A phenylalanine flanked by two acidic residues sits in a loop near the C-terminus of the target, an HPt domain-containing protein from Acinetobacter. A 76-residue minibinder rests its second helix against that ring and pairs its first strand with a strand of the target.

Target sequence: MIQAHYLVSDFDPKVLILGDQVEFQAMKRFFQQFLEKDDFQADFQSVGVTQSNFELQTHKVKGLGHGLFKQGNVLILQLSQDQIQRYIDEIDEFLDMNSQAGSCILDLLIVDEIRIQLSFGEFDQDYFIGL

Starting binder: GEPRYIRSRFFRYDEGGQTFITWHYTLVVDGVEEEYVYTLPLEDIEDFYLENQDEFDPYARRDILQQVYPARRLLQ

In silico complex, binder last:
Amino acid sequence: MIQAHYLVSDFDPKVLILGDQVEFQAMKRFFQQFLEKDDFQADFQSVGVTQSNFELQTHKVKGLGHGLFKQGNVLILQLSQDQIQRYIDEIDEFLDMNSQAGSCILDLLIVDEIRIQLSFGEFDQDYFIGL
Amino acid sequence: GEPRYIRSRFFRYDEGGQTFITWHYTLVVDGVEEEYVYTLPLEDIEDFYLENQDEFDPYARRDILQQVYPARRLLQ
């Protein structure tokens, strides 16, 4: 069960994705489908997101300086080929950890400041009540 | 060049009846990735934040601060 929360902040807005190893493997496969295609976009909810306070569209783009952008209630994640591969590699490293709980904050694009955090075992439902 | 934050990773584990947290903090300095590793008892994370927050960039500060709330819940 993947939960995706957009954490509003004046300074450091963040997308927090809560899941387990099986669910993060599915997320890895979601990004892998972009590697073999030139012009591709997909709704991140197709990974199996069961709870979310936003919509996330993922676009493969050509060029430099891509990121995560907010347009109303929709977040748009734009990734180049190299960034897709980097996300896959970082997810792989995260999945190789042998710990009871943890998080990984994925690399950000130089231009934009919305960060993506993967987490398992760190947060309970009461964390989001206090947001 | 000026250091640029690129990622944090946090891992928790139990050892000797105590929960520890390890923070891997990665910057890019002059095109080279540098990684710093901090390990401390989870119960000390809030004091660590309060004592060291001015030593880190704003993103690192928020990453550490985000660990204080769940640490309080776990330790209750």
């Amino acid at each position: 069960m993947i939960q995706a929360h957009y954490l509003v902040s004046d300074f450091d807005p963040k997308v927090l994705i809560l899941g387990d190893q099986v669910e993060f493997q599915a997320m890895k496969r979601f990004f892998q489908q972009f590697l073999e295609k030139d012009d591709f976009q997909a709704d991140f909810q197709s990974v199996g997101v069961t709870q979310s306070n936003f919509e996330l569209q993922t676009h493969k783009v050509k060029g430099l300086g891509h990121g995560l952008f907010k347009q109303g209630n929709v977040l748009i994640l734009q990734l180049s080929q190299d960034q897709i591969q980097r996300y896959i590699d970082e997810i792989d490293e995260f999945l190789d950890m042998n710990s009871q709980a943890g998080s990984c904050i994925l690399d950000l694009l130089i231009v934009d400041e919305i960060r993506i955090q993967l987490s398992f075992g760190e947060f309970d439902q009461d964390y989001f009540i206090g947001l | 060049g000026e250091p640029r934050y690129i990622r944090s990773r946090f891992f928790r584990y139990d050892e000797g009846g105590q929960t520890f947290i390890t923070w891997h903090y990665t910057l890019v300095v002059d095109g080279v990735e540098e990684e710093y590793v901090y390990t401390l008892p989870l119960e000390d994370i809030e004091d660590f934040y309060l004592e060291n927050q001015d030593e880190f960039d704003p993103y690192a500060r928020r990453d550490i601060l985000q660990q204080v709330y769940p640490a309080r819940r776990l330790l209750q």

Everything said here about structure and binding comes from computed predictions, not measurements. Each mutant is made from the template, the best design so far, and its mutations carry forward only if it improves on that template.

Is predicted binding better after F10I and Q66E, or not? Not: it is far worse, and no reliable bound arrangement emerges. In the template, binder F10 in the first strand pairs its backbone with target S103, while binder Q66 in the second helix hydrogen-bonds to target K14 and Q117 and rests on F123. This mutant alone cannot show which mutation does the damage.

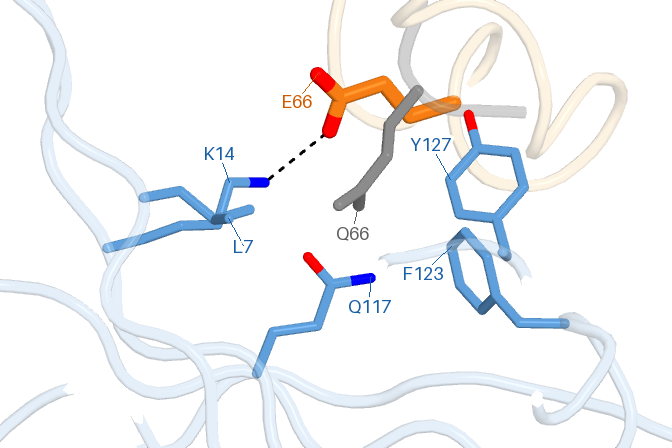
Binder Q66E near target K14, Q117 and F123, with the old side chain gray, the new one orange and target residues blue. Here and below, any dashes link polar atoms that lie close in one sampled model; a bond that most other predictions lack is treated as absent in the text.

What do F11L and Y69H do to binding? They are predicted to weaken it, leaving the binder's placement uncertain. The template's strand residue F11 lies against target M97 and S99, and its helix residue Y69 against target Y127. Smaller side chains may cover those surfaces less well, though either mutation could be responsible.

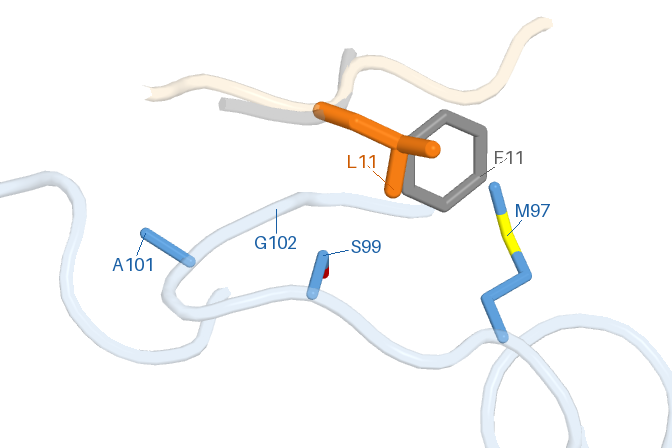
Binder F11L beside target M97, S99, A101 and G102.

Does F10I alone leave the target bound more firmly than the template does? No, far less firmly in the prediction, which yields no dependable complex. Isoleucine could in principle keep the backbone bond to target S103, so that contact does not explain the loss. The ring's size or shape may matter to this part of the binder.

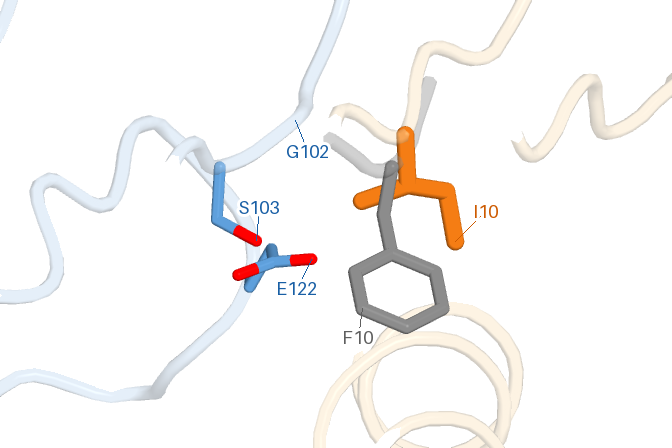
Binder F10I near target G102, S103 and E122.

Suppose R12A and E33L are introduced: what happens to binding? Predicted binding decreases. Binder A12, in the first strand, keeps the backbone bonds to target Q100 and A101 but lacks arginine's contact with A101 and E122. In the third strand, L33 gives up a salt bridge to target R86 and finds no lasting partner. Either loss could contribute.

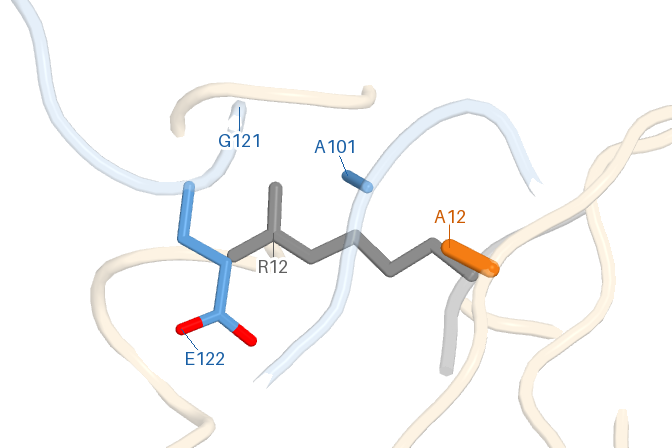
Binder R12A beside target A101, G121 and E122.

Does the Q66E single mutant hold on to the target more tightly? Seemingly not; its predicted grip loosens greatly, and it has no trustworthy position on the target. Glutamate has nearly the shape of glutamine but carries a charge and cannot donate a side-chain hydrogen bond. Despite target K14 nearby, the spot beside target Q117 and F123 appears to prefer the neutral amide.

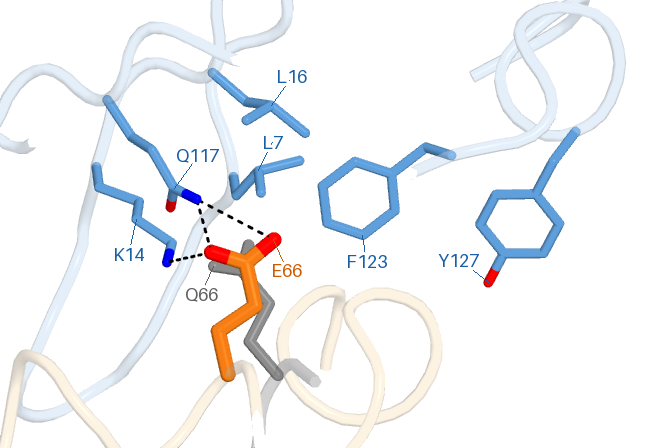
Binder Q66E among target L7, K14, L16, Q117, F123 and Y127.

Is modelled binding better after I6P and E33R? No, it is far worse, with no convincing complex. Binder I6 only grazes target R86, I105 and D107, but proline lacks a backbone NH and could distort the first strand. E33R, meanwhile, turns the salt-bridge partner of target R86 into a like charge. The two effects cannot be separated.

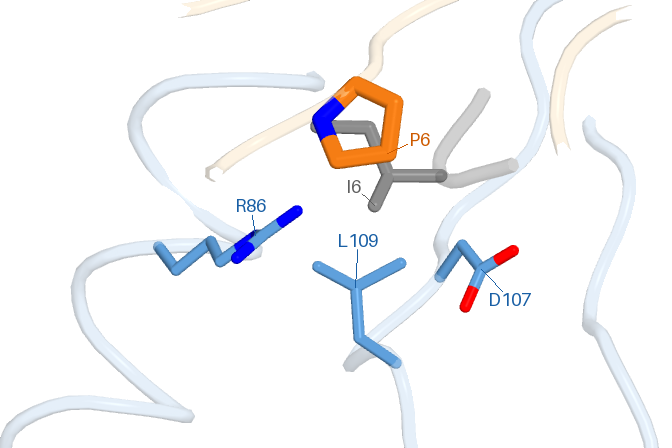
Binder I6P near target R86, D107 and L109.

What does R12Y do to binding? It strengthens predicted binding, and this mutant becomes the template. Binder Y12 keeps the backbone pairing with target Q100 and A101 and the packing against A101 and E122. It adds contact with target G102 and hydrogen bonds with S99 and E122. A flat ring plausibly suits the small alanine and glycine beneath it, while its hydroxyl can reach the glutamate.

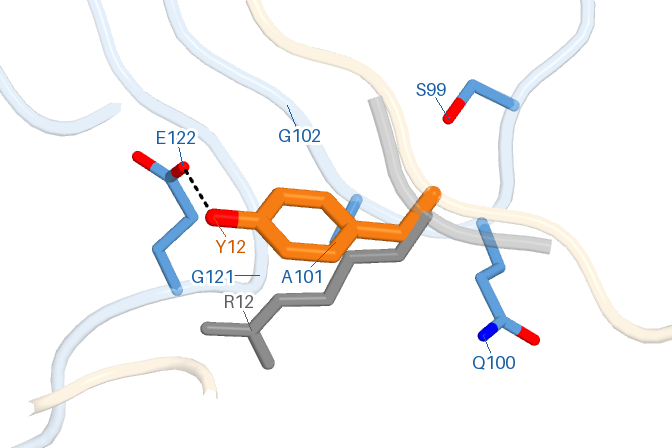
Binder R12Y beside target S99, Q100, A101, G102 and E122.

Is the target held more firmly with P70V than by the template? No, the model has it held less firmly. Valine in the second helix touches target E122 and F123, just as proline does. However, neighboring binder Y69 loses its packing against target F123 and Y127, and binder R73 its bond to target G121. Proline may help position this stretch of helix.

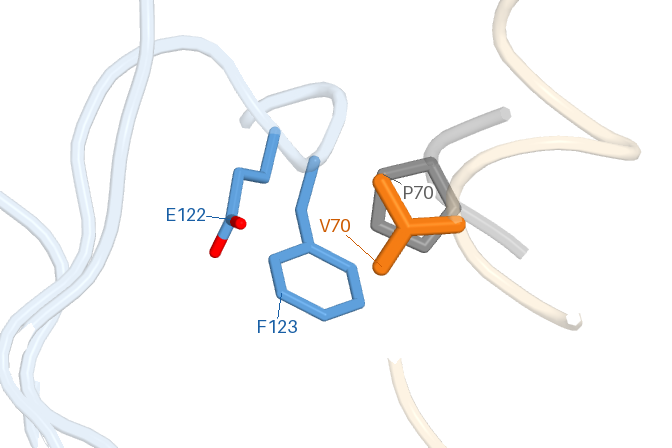
Binder P70V against target E122 and F123.

What happens to binding if P70D is introduced? Computed binding drops steeply, and the binder can no longer be placed with confidence. Aspartate puts a negative charge where proline meets the target's acidic E122 and nonpolar F123. Repulsion and the cost of burying a charge probably add to the loss of proline's shape.

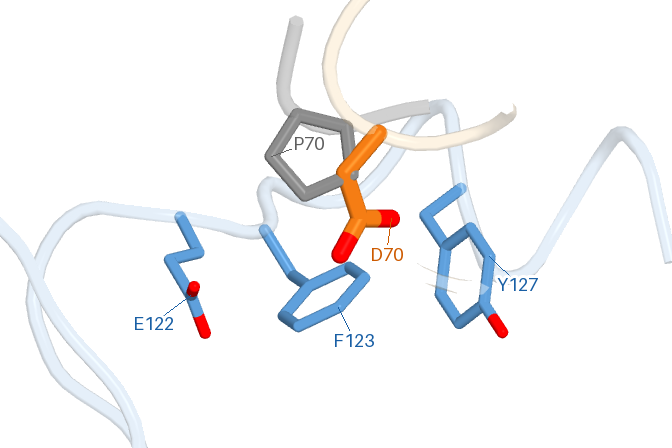
Binder P70D, overlaid on the template's pose, near target E122, F123 and Y127.

Does the D14A mutant grip the target more tightly? Seemingly not; its modelled hold is much looser. Binder D14, in the first strand, hydrogen-bonds to target Q100, which alanine merely brushes. Farther off, binder Y69 loses packing against target F123 and Y127, and binder P70 against target E122. That small polar anchor may steady the wider interface.

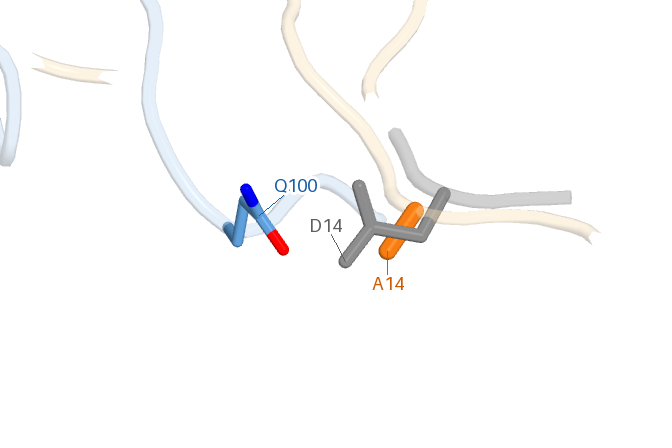
Binder D14A beside target Q100.

Is binding expected to be better after D63E, or not? Not; it comes out worse. This second-helix position keeps its salt bridge to target R115, but the longer glutamate no longer rests on target I105 and lies near the like charge of target D12. Reach, as well as charge, seems to matter.

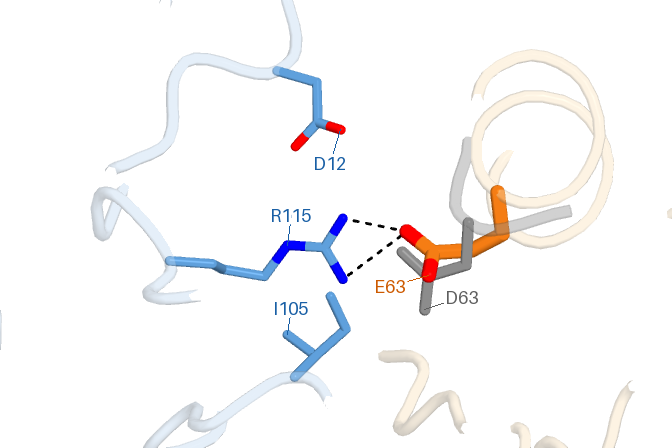
Binder D63E among target D12, I105 and R115.

What do P70H and R73G do to binding? They weaken it greatly in the prediction, leaving no well-defined complex. In the template's second helix, R73 forms a salt bridge with target D124 and hydrogen-bonds to the backbone of target G121 and E122. Glycine has no side chain to do either, and histidine may fit poorly in place of proline. Neither can be blamed alone.

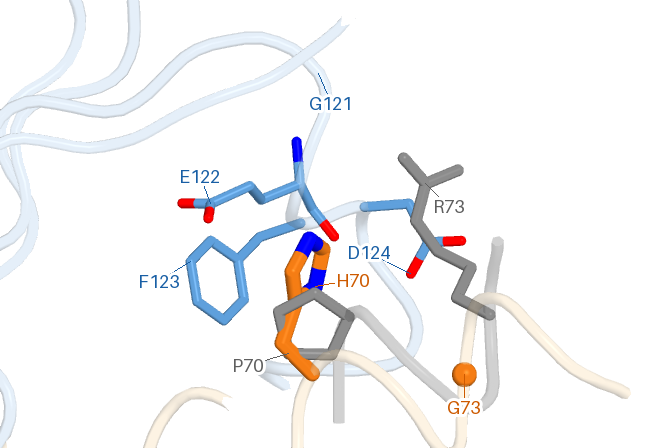
Binder P70H and R73G, overlaid on the template's pose, near target G121, E122, F123 and D124.

Do Y13F and Y69E leave the target bound more firmly? No, less firmly, as computed. Position 13 in the binder's first strand only skims target Q100 with either ring. Binder Y69 packs against target F123 and Y127 and hydrogen-bonds to D124 and the Y127 backbone, whereas glutamate retains only the Y127 packing. That makes Y69E the likelier cause, although it is not tested alone.

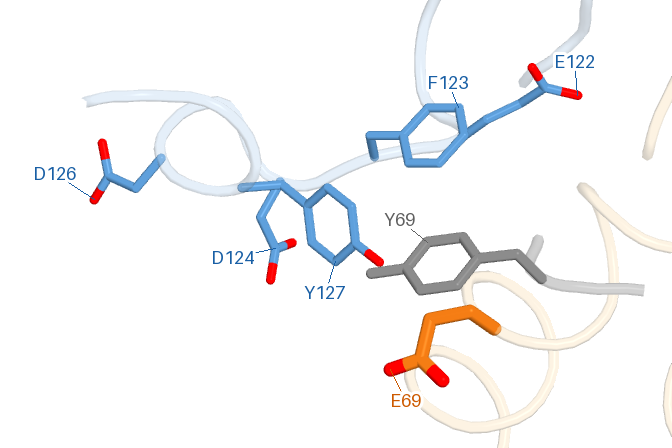
Binder Y69E near target F123, D124, D126 and Y127.

With R7Y and Y12V introduced, what happens to binding? It is predicted to decrease, and the binder shifts on the target. In the first strand, Y7 touches target R86 and E90 but cannot replace arginine's salt bridge to E90. Binder V12 preserves the backbone pairing yet no longer reaches target G102 or E122. Both lost charge pairing and lost coverage may count.

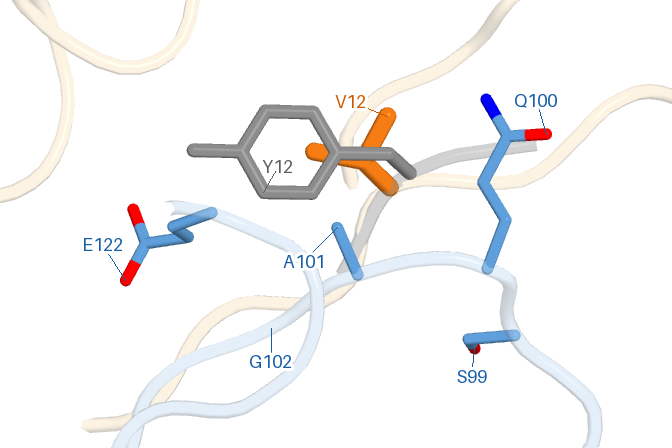
Binder Y12V beside target Q100, A101, G102 and E122.

Does the F10M mutant hold on more tightly? Seemingly not; its predicted grip is far weaker. The backbone bond to target S103 survives, but contacts rearrange elsewhere: binder S8 loses packing with target I105, R62 with target F11, and Q66 its bond to target Q117. With isoleucine also faring badly, the ring may serve as a structural support, which its direct contacts do not reveal.

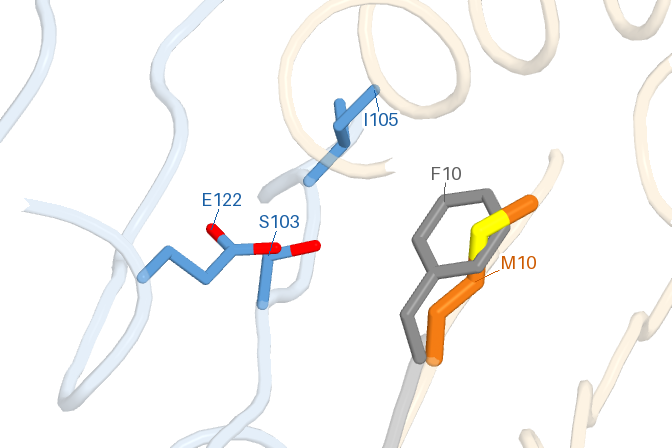
Binder F10M near target S103, I105 and E122.

Is computed binding better after Y5Q and S8P? No, it is worse, and the binder sits differently. Both mutations lie in the first strand. Q5 trades tyrosine's contact with target L108 for hydrogen bonds to target R115. P8 still touches target I105 but loses the backbone bond to it, as suits a residue with no NH. Disturbed strand pairing is a plausible cause, though Y5Q may share the blame.

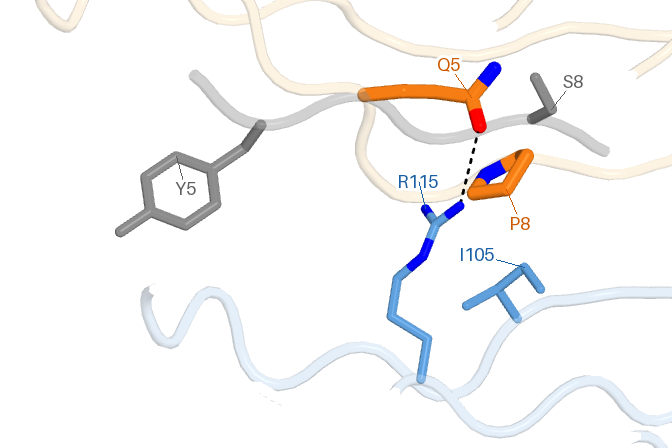
Binder Y5Q and S8P near target I105 and R115, with the template overlaid on the mutant's pose.

What do I45L and R62S do to binding? They strengthen predicted binding greatly, and both join R12Y in the template. Position 45, in the first helix, has no persistent target contact before or after. In the second helix, S62 hydrogen-bonds to and rests on target D12, giving up arginine's salt bridge there and its contacts with target F11. Binder R9 and F10 gain packing against target E93 and S103, respectively, while Y12 loses its hydrogen bond to target E122. Serine may let the binder settle better, or leucine may adjust its fold; neither is tested separately.

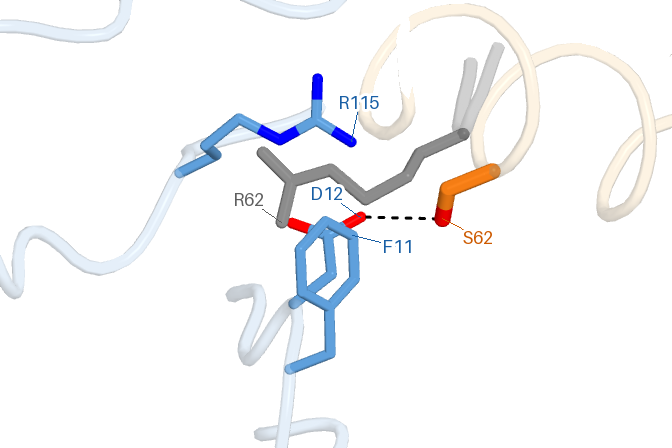
Binder R62S beside target F11, D12 and R115.

Does R4N leave the target more firmly bound than the template does? No, less firmly, according to the prediction. At the start of the first strand, asparagine still bonds to the backbone of target L109, now through its own backbone. Elsewhere, binder F10 loses packing with target S103 and binder Q66 with target F123, while other contacts appear. The local change offers no clear explanation.

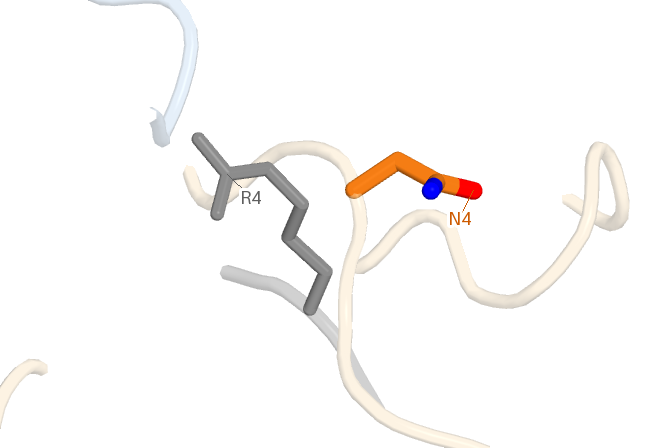
Binder R4N, with the template overlaid on the mutant's pose and no target residue near enough to draw.

If P58F and Y69F are introduced, what happens to binding? Modelled binding decreases. In the second helix, F58 keeps contact with target F11 and adds target D12, but F69 loses all of tyrosine's steady contacts with target F123, D124 and Y127. The hydroxyl may be what holds that ring in place, although P58F could also move the helix.

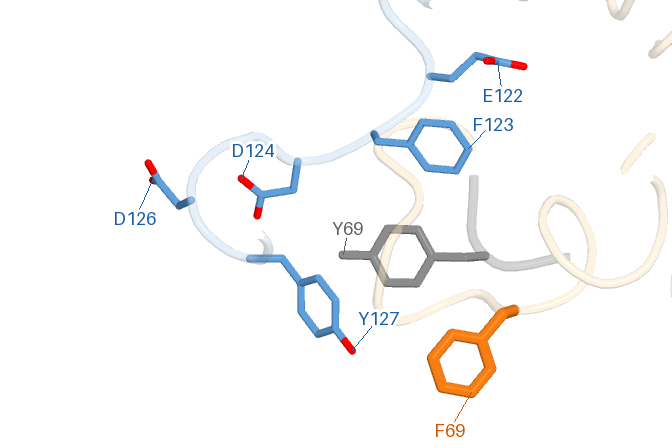
Binder Y69F near target F123, D124, D126 and Y127.

The best design overall carries R12Y, I45L and R62S, and is predicted to bind far better than the starting binder, with a confidently modelled interface.

Final binder: GEPRYIRSRFFYYDEGGQTFITWHYTLVVDGVEEEYVYTLPLEDLEDFYLENQDEFDPYARSDILQQVYPARRLLQ

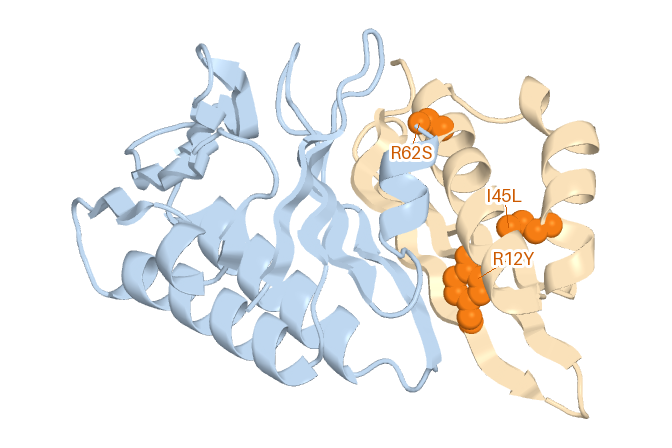
The whole final complex, with the target pale blue, the binder pale orange and the side chains changed by R12Y, I45L and R62S as orange spheres.

The predictions favor a binder whose first strand pairs with the target's backbone, through binder positions 6, 8, 10 and 12 opposite target D107, I105, S103 and Q100 with A101. Along that strand they prefer phenylalanine at 10, tyrosine at 12 to cover target A101 and G102, and aspartate at 14 to reach target Q100. Arginines at 7 and 9 complement target E90 and E93, though their individual worth is untested.

On the second helix, the predictions favor a short acid at 63 for target R115, a neutral amide at 66 for target K14 and Q117, and proline at 70 against target F123. Tyrosine at 69 and arginine at 73 also engage the target's acidic loop, but are only replaced alongside other mutations. Likewise, the small, polar serine at 62 is favored as a pair with leucine at 45.

The changes to avoid, on these predictions, are prolines in the pairing strand, new negative charges around target F123, and the loss of the aromatic rings at the interface. Even mutations that look mild, such as Q66E and D63E, are predicted to cost binding here.